Substitutions in an antibody Fv against a PqqD family protein

The target was a PqqD family protein from Candidatus Schekmanbacteria.

Target sequence: MEKTEEKKERFVFKDLGDELLIYDSQSDNAHFLNGTAKLVFELIQKNCSFDEIEEEIRKKFKVSDDKNVASEIKKTCEDLKTKGLL

Starting Fv, with VH and VL each numbered sequentially: VH: QVQLVQSGGEVKKPGASVKVSCKASGYTSTTYYLSWVRQAPGQGLEWMGWINPGNGETNYEQKFQGRVTMTTDTSTGTAYMELRSLTSDDTAVYYCARAHTDPKTPVQYLFLDVWGQGTTVTVSS VL: DIQLTQSPDSLAVSLGERATINCKSSQSLLNEILEENLLAWYQQKPGQPPKLLIYWASTRASGVPDRFSGSGSGTDFTLTISSLQAEDVAVYYCQQVFKLTATFGGGTKVDIK

Predicted complex (target, then binder):
């Protein structure tokens, strides 16, 4: 017996300004994304490449050109994957 | 259940505008990106742009910049696509289509899994 | 600009035989963050809207028969119908969704020989 499709989506989003709340109704877990993580998730949702994400992070947070942000973005992406958000 | 129902076909003169509606039912329309795609007689599929009904953000294909406006009415679950300054080259079937989601991830991919029935727009003098 | 080139423009295949459709992209469609190729395949029968068959290059959409499979990565992609049925007569389109755009290939018409 297949149940009827649920009326609510599994993932619910709330933009809190500096943060993004992602609520998973299946697991009853809430994930709060702030700063870099919010921007990274939003750019991934627009199918941006890694280079495009790095460029936008540098602009948003005024990171100097000689600072390496690539490893921090990769860590953020891995954290999102571990949380089941990608 | 999950469906997109579009407004009926229209006949227009060159220079006029057309506004096609797309009513969503069976799901929460504000959570899914919606694309508009057209198909001229005997031709392939042409993506026109998408709208995020949750915040009104749009992205239009370059060819249609300045001539197309996509909007939503969240209270009715209805999306609209208006195409202005029509020519005979705009004669086509116009589709709305919902972004596909995989229930294992909140990321929306812009693949199109639910399509409206299509609206034929004929532009003739 | 990402261009998609489908080949052939049309093909005729005997019932029960294999049909192979190719889609070539001018740029890689592999999104390294998502580890997925952002390419889909659609089937369109006369007088009907398109139907999603395959997404992420190789994942079958719900309800799509096992005879449909997608393969490839980067720039070269293939849709295979392992045993053509009468109801598979249609036009097939590839689509990319990389970098805020979506474009369709030109289509491949499949007929019974």
């Amino acid at each position: 017996m297949e149940k009827t499709e649920e009326k609510k989506e599994r993932f619910v989003f709330k933009d809190l300004g500096d943060e993004l709340l992602i609520y998973d109704s299946q697991s009853d877990n809430a994930h709060f994304l702030n700063g870099t993580a919010k921007l990274v998730f939003e750019l991934i949702q627009k199918n941006c490449s890694f280079d495009e994400i790095e460029e936008e992070i540098r602009k948003k947070f005024k990171v100097s050109d000689d600072k390496n942000v690539a490893s921090e973005i990769k860590k953020t992406c891995e954290d999102l994957k571990t949380k089941g958000l990608l | 259940q999950v469906q997109l129902v579009q407004s009926g076909g229209e006949v227009k003169k060159p220079g006029a505008s057309v506004k096609v509606s797309c009513k969503a039912s069976g799901y929460t329309s504000t959570t899914y990106y919606l694309s508009w795609v057209r198909q001229a007689p005997g031709q392939g599929l042409e993506w026109m742009g998408w709208i995020n009904p949750g915040n009104g953000e749009t992205n239009y294909e370059q060819k249609f910049q300045g001539r197309v406006t996509m909007t939503t009415d969240t209270s009715t679950g209805t999306a609209y696509m208006e195409l202005r300054s029509l020519t005979s080259d705009d004669t086509a079937v116009y589709y709305c289509a919902r972004a596909h989601t995989d229930p294992k991830t909140p990321v929306q991919y812009l693949f199109l899994d639910v399509w409206g029935q299509g609206t034929t727009v004929t532009v003739s003098s | 600009d990402i261009q998609l080139t489908q080949s052939p423009d049309s093909l005729a295949v005997s019932l029960g035989e294999r049909a192979t459709i190719n889609c070539k992209s001018s740029q890689s469609l592999l999104n390294e963050i998502l580890e997925e190729n952002l390419l889909a395949w659609y089937q369109q029968k006369p007088g009907q809207p398109p139907k999603l068959l395959i997404y992420w290059a190789s994942t079958r959409a719900s309800g799509v028969p096992d005879r449909f499979s997608g393969s490839g990565s980067g720039t070269d992609f293939t849709l295979t119908i392992s045993s053509l049925q009468a109801e598979d007569v249609a036009v097939y389109y590839c689509q990319q969704v990389f970098k805020l755009t979506a474009t369709f290939g030109g289509g491949t018409k499949v007929d019974i020989k």

All structures and effects on binding were computed rather than measured, with each outcome judged from how a predicted interface was rated.

Following VH Q108→L, the first variant was predicted to bind about as tightly as the starting design. The glutamine had only grazed target Q45, whereas the leucine rested against it and formed a hydrogen bond to it through the backbone. The closer contact brought no evident advantage, and glutamine was kept.

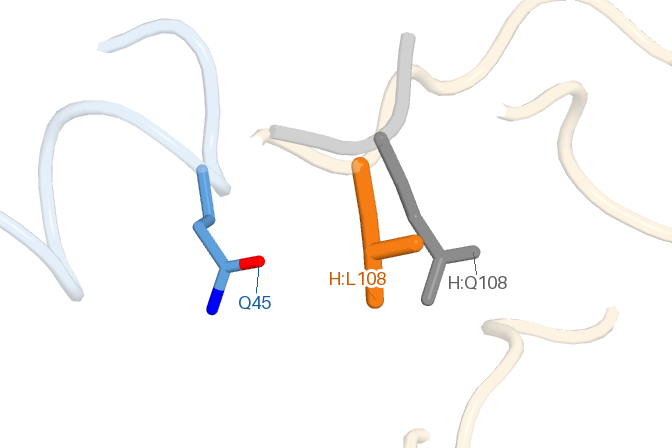
VH Q108→L beside target Q45, with the old side chain in gray, the new one in orange and the target in blue. These views use one predicted model apiece and draw its polar contacts as dashes; the description keeps to bonds found in a majority of the models.

Bearing VH L110→F, the binder had essentially unchanged predicted strength. Leucine had brushed target N47, and phenylalanine brushed target Q45 and K46 as well. The larger ring settled firmly against none of them, which may explain its lack of effect.

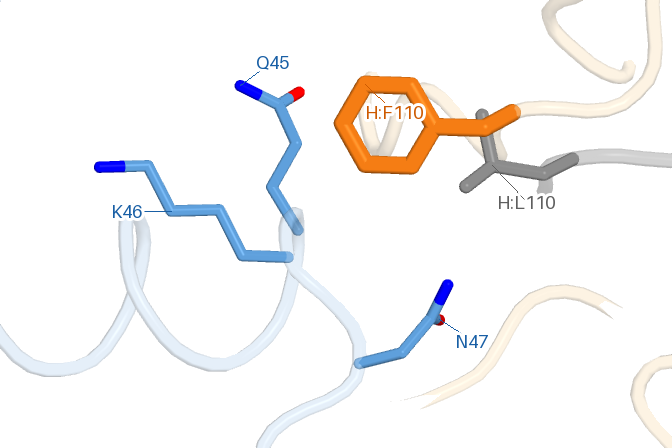
VH L110→F with target Q45, K46 and N47.

For VH P103→A, binding was expected to be on par with the starting design's. The hydrogen bond to target R10 came from the binder's backbone and survived removal of the proline ring. Nearby, VH T105 gained a contact with target L86.

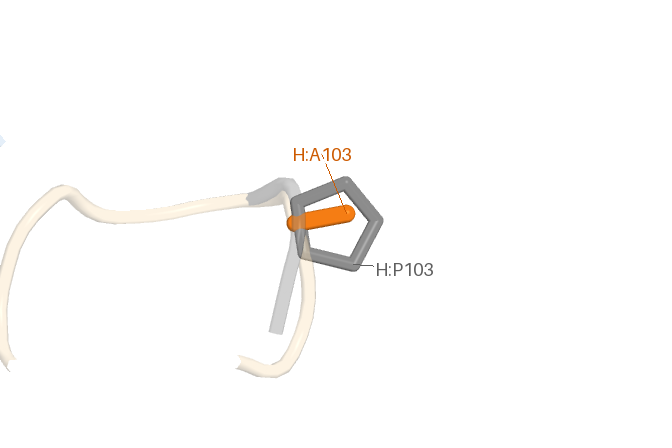
VH P103→A, with no target residue near enough to be drawn.

For predicted binding, VH P103→K was inconsequential. Lysine kept the backbone bond to target R10 and added a salt bridge to target E9, while VH T28 met target E9 and VH T105 met target L85 and L86. Salt bridges often yield little because both charges must give up water, and that may have applied here.

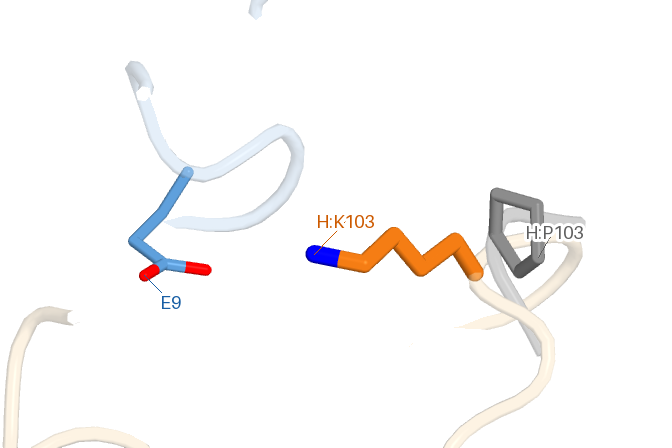
VH P103→K with target E9.

The VH Y32→S variant's modelled grip was about the same as before. Tyrosine had lain against target E9 and hydrogen-bonded to it, while serine made no lasting contact, and VH T105 again reached target L86. Since neither adding nor removing an interaction with target E9 had mattered, that residue appeared to be peripheral.

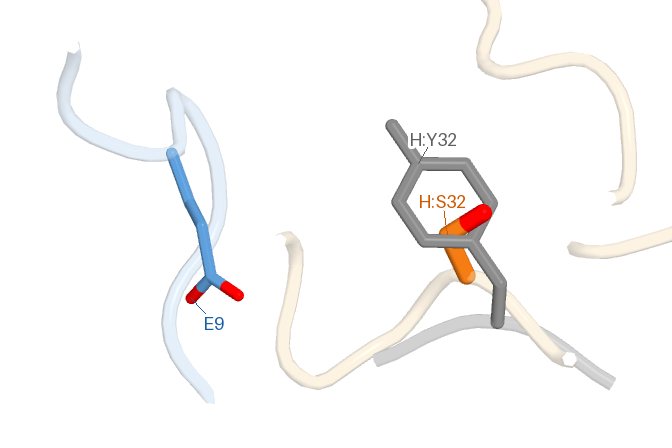
VH Y32→S with target E9.

Following VH P106→W, the binder was predicted to bind far less tightly than the starting design. Proline had sat in a hydrophobic pocket formed by target F11, F13, F41 and L85. The tryptophan complex could not be modelled reliably, so its contacts offered no explanation, but the double ring was plausibly too large for the pocket.

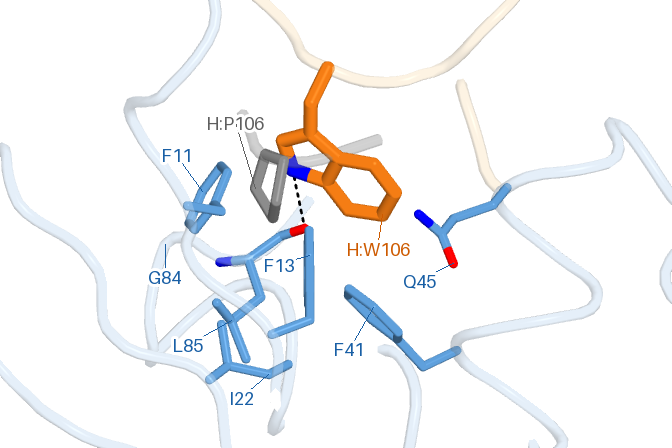
VH P106→W with target F11, F13, I22, F41, Q45, G84 and L85.

With VH P106→Y, the binder was computed to bind less strongly than the starting design. Its placement on the target was again uncertain. The two aromatic substitutions together suggested that a pocket lined with phenylalanines need not have room for another large ring.

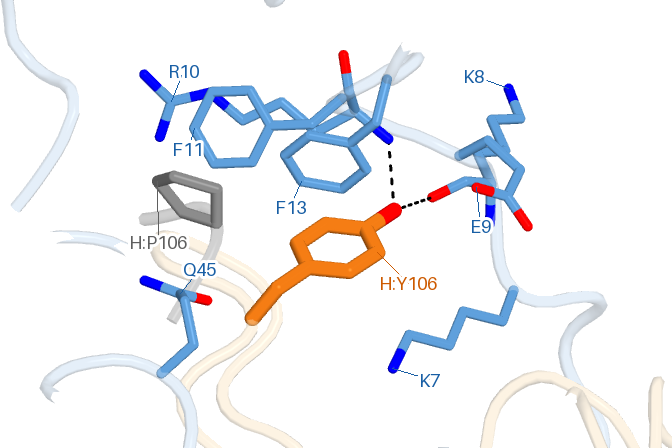
VH P106→Y with target K7, K8, E9, R10, F11, F13 and Q45.

For VH T28→W, expected binding was level with that of the starting design, still the best design so far. Threonine had skimmed target E9, and tryptophan found no stable partner. The binder shifted, forming a salt bridge from VH R98 to target E9 and bringing VL N31 against target N47 with a hydrogen bond, all without net benefit.

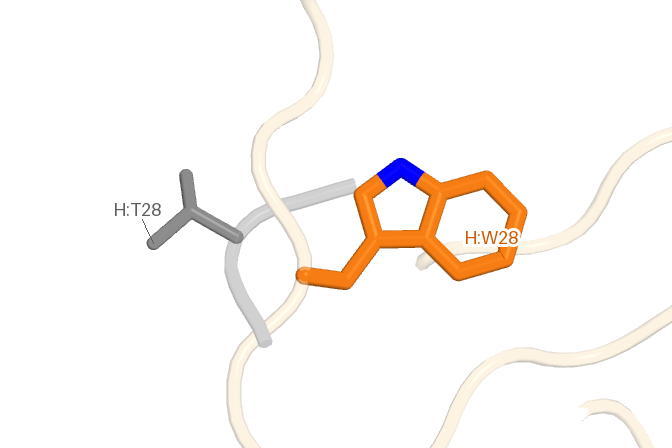
VH T28→W, with the old binder overlaid on the new pose and no target residue near enough to be drawn.

For predicted binding, VH P106→A was beneficial, and this variant became the best design so far. Alanine retained the contacts with target F11, F13, F41 and L85, added target I22, and formed a hydrogen bond between its backbone and that of target L85. Unlike proline, alanine has a backbone NH to donate, so it probably offered this bond while remaining small and nonpolar enough for the pocket.

The binder also moved, which may have contributed. VH Y32 bonded to the backbone of target F11, VH Q108 met target F13, and VH T105 replaced VH V107 against target L86. Both VH E57 and VL L100 lost their contacts with target K46.

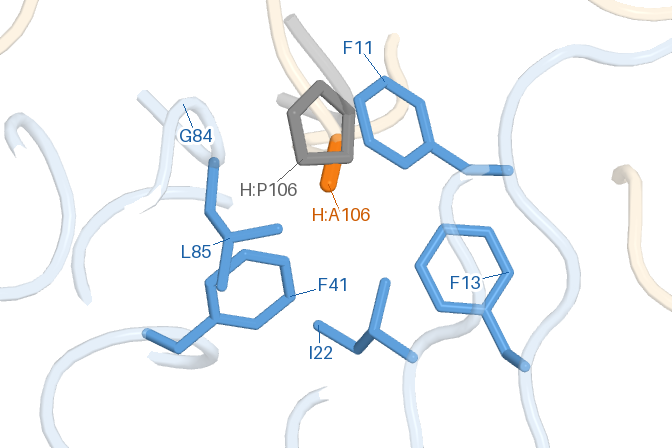
VH P106→A with target F11, F13, I22, F41, G84 and L85.

With VH Y109→L added to the design carrying VH A106, the modelled grip was no tighter or looser, and tyrosine was kept. It had lain against target Q45 and hydrogen-bonded to the backbone of target I44 and Q45, whereas leucine scarcely reached Q45. New contacts may have offset the loss: VL E32 rested on target F50 and bonded to its backbone, and VL K99 formed a salt bridge with target E52.

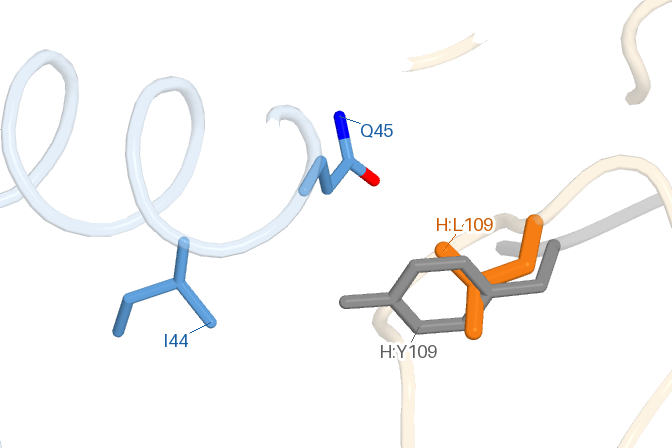
VH Y109→L with target I44 and Q45.

Following VH T101→N, the binder was predicted to bind about as tightly as the best design so far, which stayed in place. Threonine's contact with target E9 gave way to a hydrogen bond from asparagine to the backbone of target F11. Meanwhile VH Y32 lost its own bond to that backbone and VH T31 left target F13, so the change looked like an even exchange.

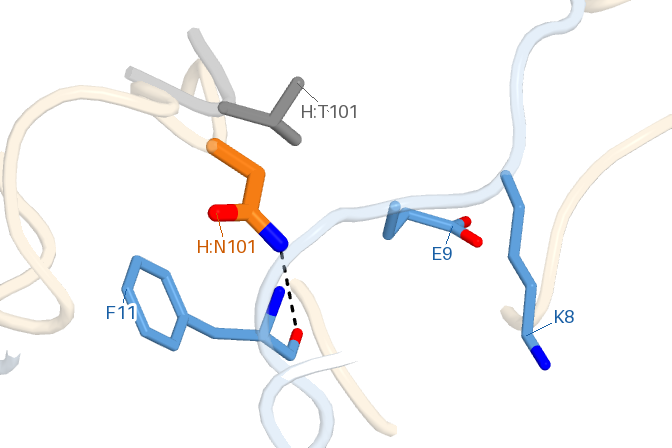
VH T101→N with target K8, E9 and F11.

Bearing VL L100→Q, the binder was predicted to bind more strongly, and the substitution was carried forward with VH P106→A. Leucine had rested on target Q45, while glutamine lay against target C48 and hydrogen-bonded to target E52. An amide can donate a hydrogen bond to a carboxylate, which leucine cannot, and this probably suited the site.

The binder shifted again, so the gain need not have been purely local. VH W50 met target K46, the salt bridge from VH E57 to that lysine returned, and the backbone of VL V97 bonded to target N47. VH T31, Y32 and Y33 gave up contacts with target F13, F11 and Q45, respectively.

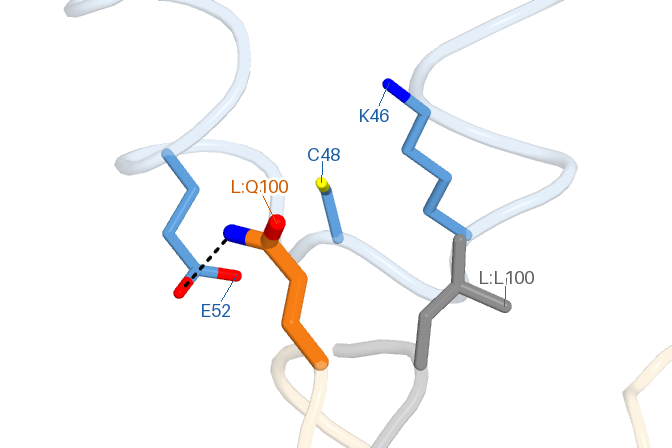
VL L100→Q with target K46, C48 and E52, with the old binder overlaid on the new pose.

For VL K99→G, binding was expected to be weaker than that of the doubly substituted best design so far. Lysine had leaned on target S49 and shared a backbone hydrogen bond with target N47. Glycine only grazed target K46 and N47, though VH Y33 gained a contact with target Q45. Even the backbone bond was lost, perhaps because glycine made the loop more flexible.

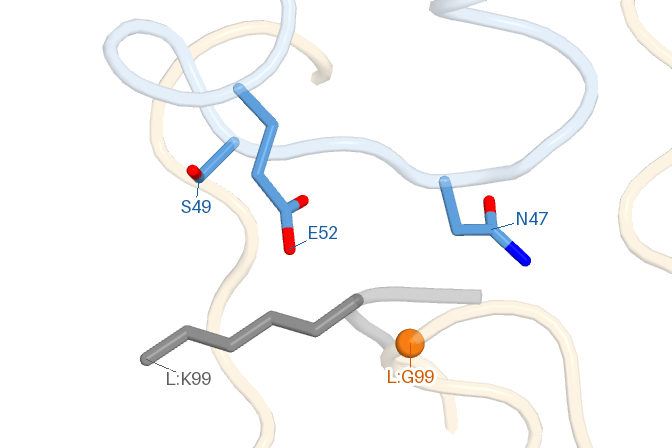
VL K99→G with target N47, S49 and E52.

For computed binding, VH T105→I was harmful. Both residues contacted target L86, but only threonine hydrogen-bonded to the backbone of target L85. Both side chains are branched near the backbone, so the missing hydroxyl was a likely cause, possibly along with the added bulk. New contacts from VH T28 and T31 to target V12, and from VH T31 to the backbone of target F13, did not compensate.

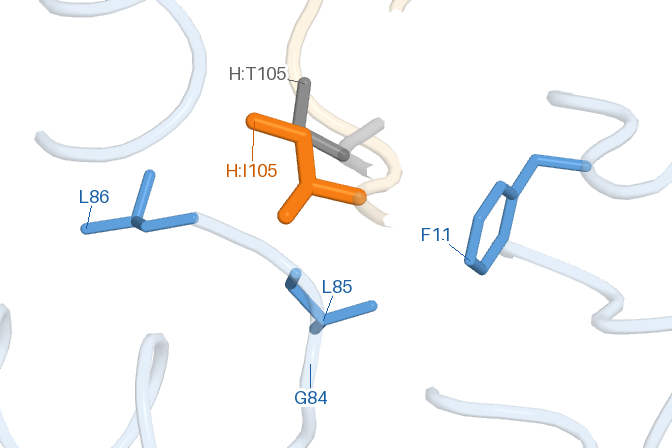
VH T105→I with target F11, G84, L85 and L86.

When VH Y109→L was made in the design that now carried VL Q100, the predicted grip was looser than before. Here tyrosine had a backbone hydrogen bond to target N47, while leucine only brushed target Q45 and N47. VH T31 and Q108 gained contacts with target F13 and Q45, respectively, but VL K99 lost target S49. The same substitution had earlier been neutral, so its cost apparently depended on the pose and on whether VL could gain compensating contacts.

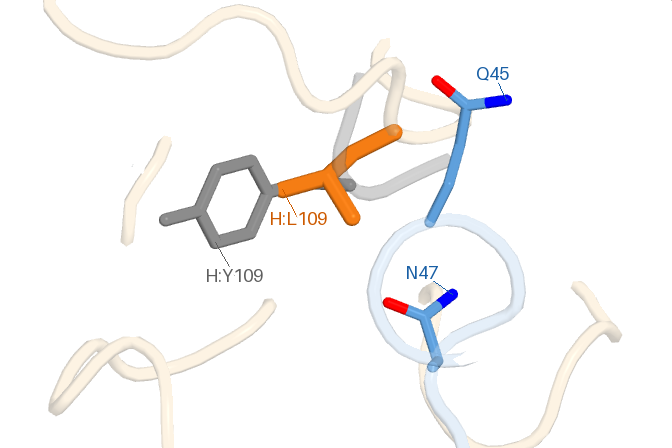
VH Y109→L with target Q45 and N47.

Following VH A106→G, the binder was predicted to bind less tightly than the best design so far. Glycine barely reached target F11, F13 and Q45, and both the pocket packing and the backbone bond to target L85 disappeared. VH T105 also lost its bond to target L85, and VH Y32 its packing against target E9, despite gains at VH Y33, V107 and Q108. Alanine's methyl group probably both occupied the pocket and steadied the loop.

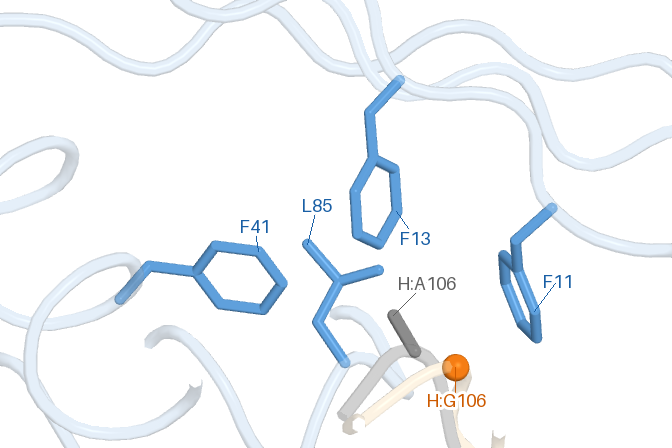
VH A106→G with target F11, F13, F41 and L85.

The best design overall was VH P106→A/VL L100→Q. It was predicted to bind far better than the starting design, with moderate confidence in the modelled interface.

Final sequence: VH: QVQLVQSGGEVKKPGASVKVSCKASGYTSTTYYLSWVRQAPGQGLEWMGWINPGNGETNYEQKFQGRVTMTTDTSTGTAYMELRSLTSDDTAVYYCARAHTDPKTAVQYLFLDVWGQGTTVTVSS VL: DIQLTQSPDSLAVSLGERATINCKSSQSLLNEILEENLLAWYQQKPGQPPKLLIYWASTRASGVPDRFSGSGSGTDFTLTISSLQAEDVAVYYCQQVFKQTATFGGGTKVDIK

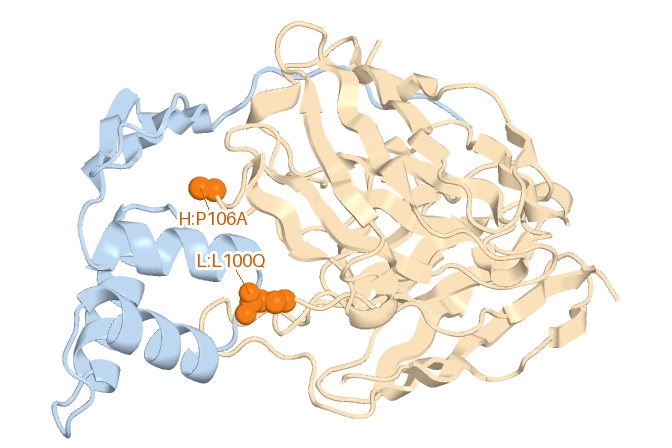
The final complex, with the target in pale blue, the binder in pale orange and the side chains from VH P106→A/VL L100→Q as orange spheres.

Against this target, the predictions favored a small nonpolar side chain at VH 106, set among target F11, F13, F41 and L85, with a backbone free to bond to target L85. Alanine served best of those tried. Beside it, VH 105 fared better with threonine, whose hydroxyl could bond to the same stretch of backbone.

Along target K46 to E52, the predictions favored a polar side chain at VL 100 that reached target E52, together with lysine at VL 99 and tyrosine at VH 109, both making backbone bonds to target N47. VH W50 and E57 against target K46, and VL I33 against target I44, F50 and C77, also formed part of the interface but were never varied.

The predictions disfavored large aromatics at VH 106, glycine at VH 106 or VL 99, isoleucine at VH 105 and, once VL Q100 was present, leucine at VH 109. Substitutions around target E9, or more hydrophobic side chains at VH 108 and 110, offered no predicted gain.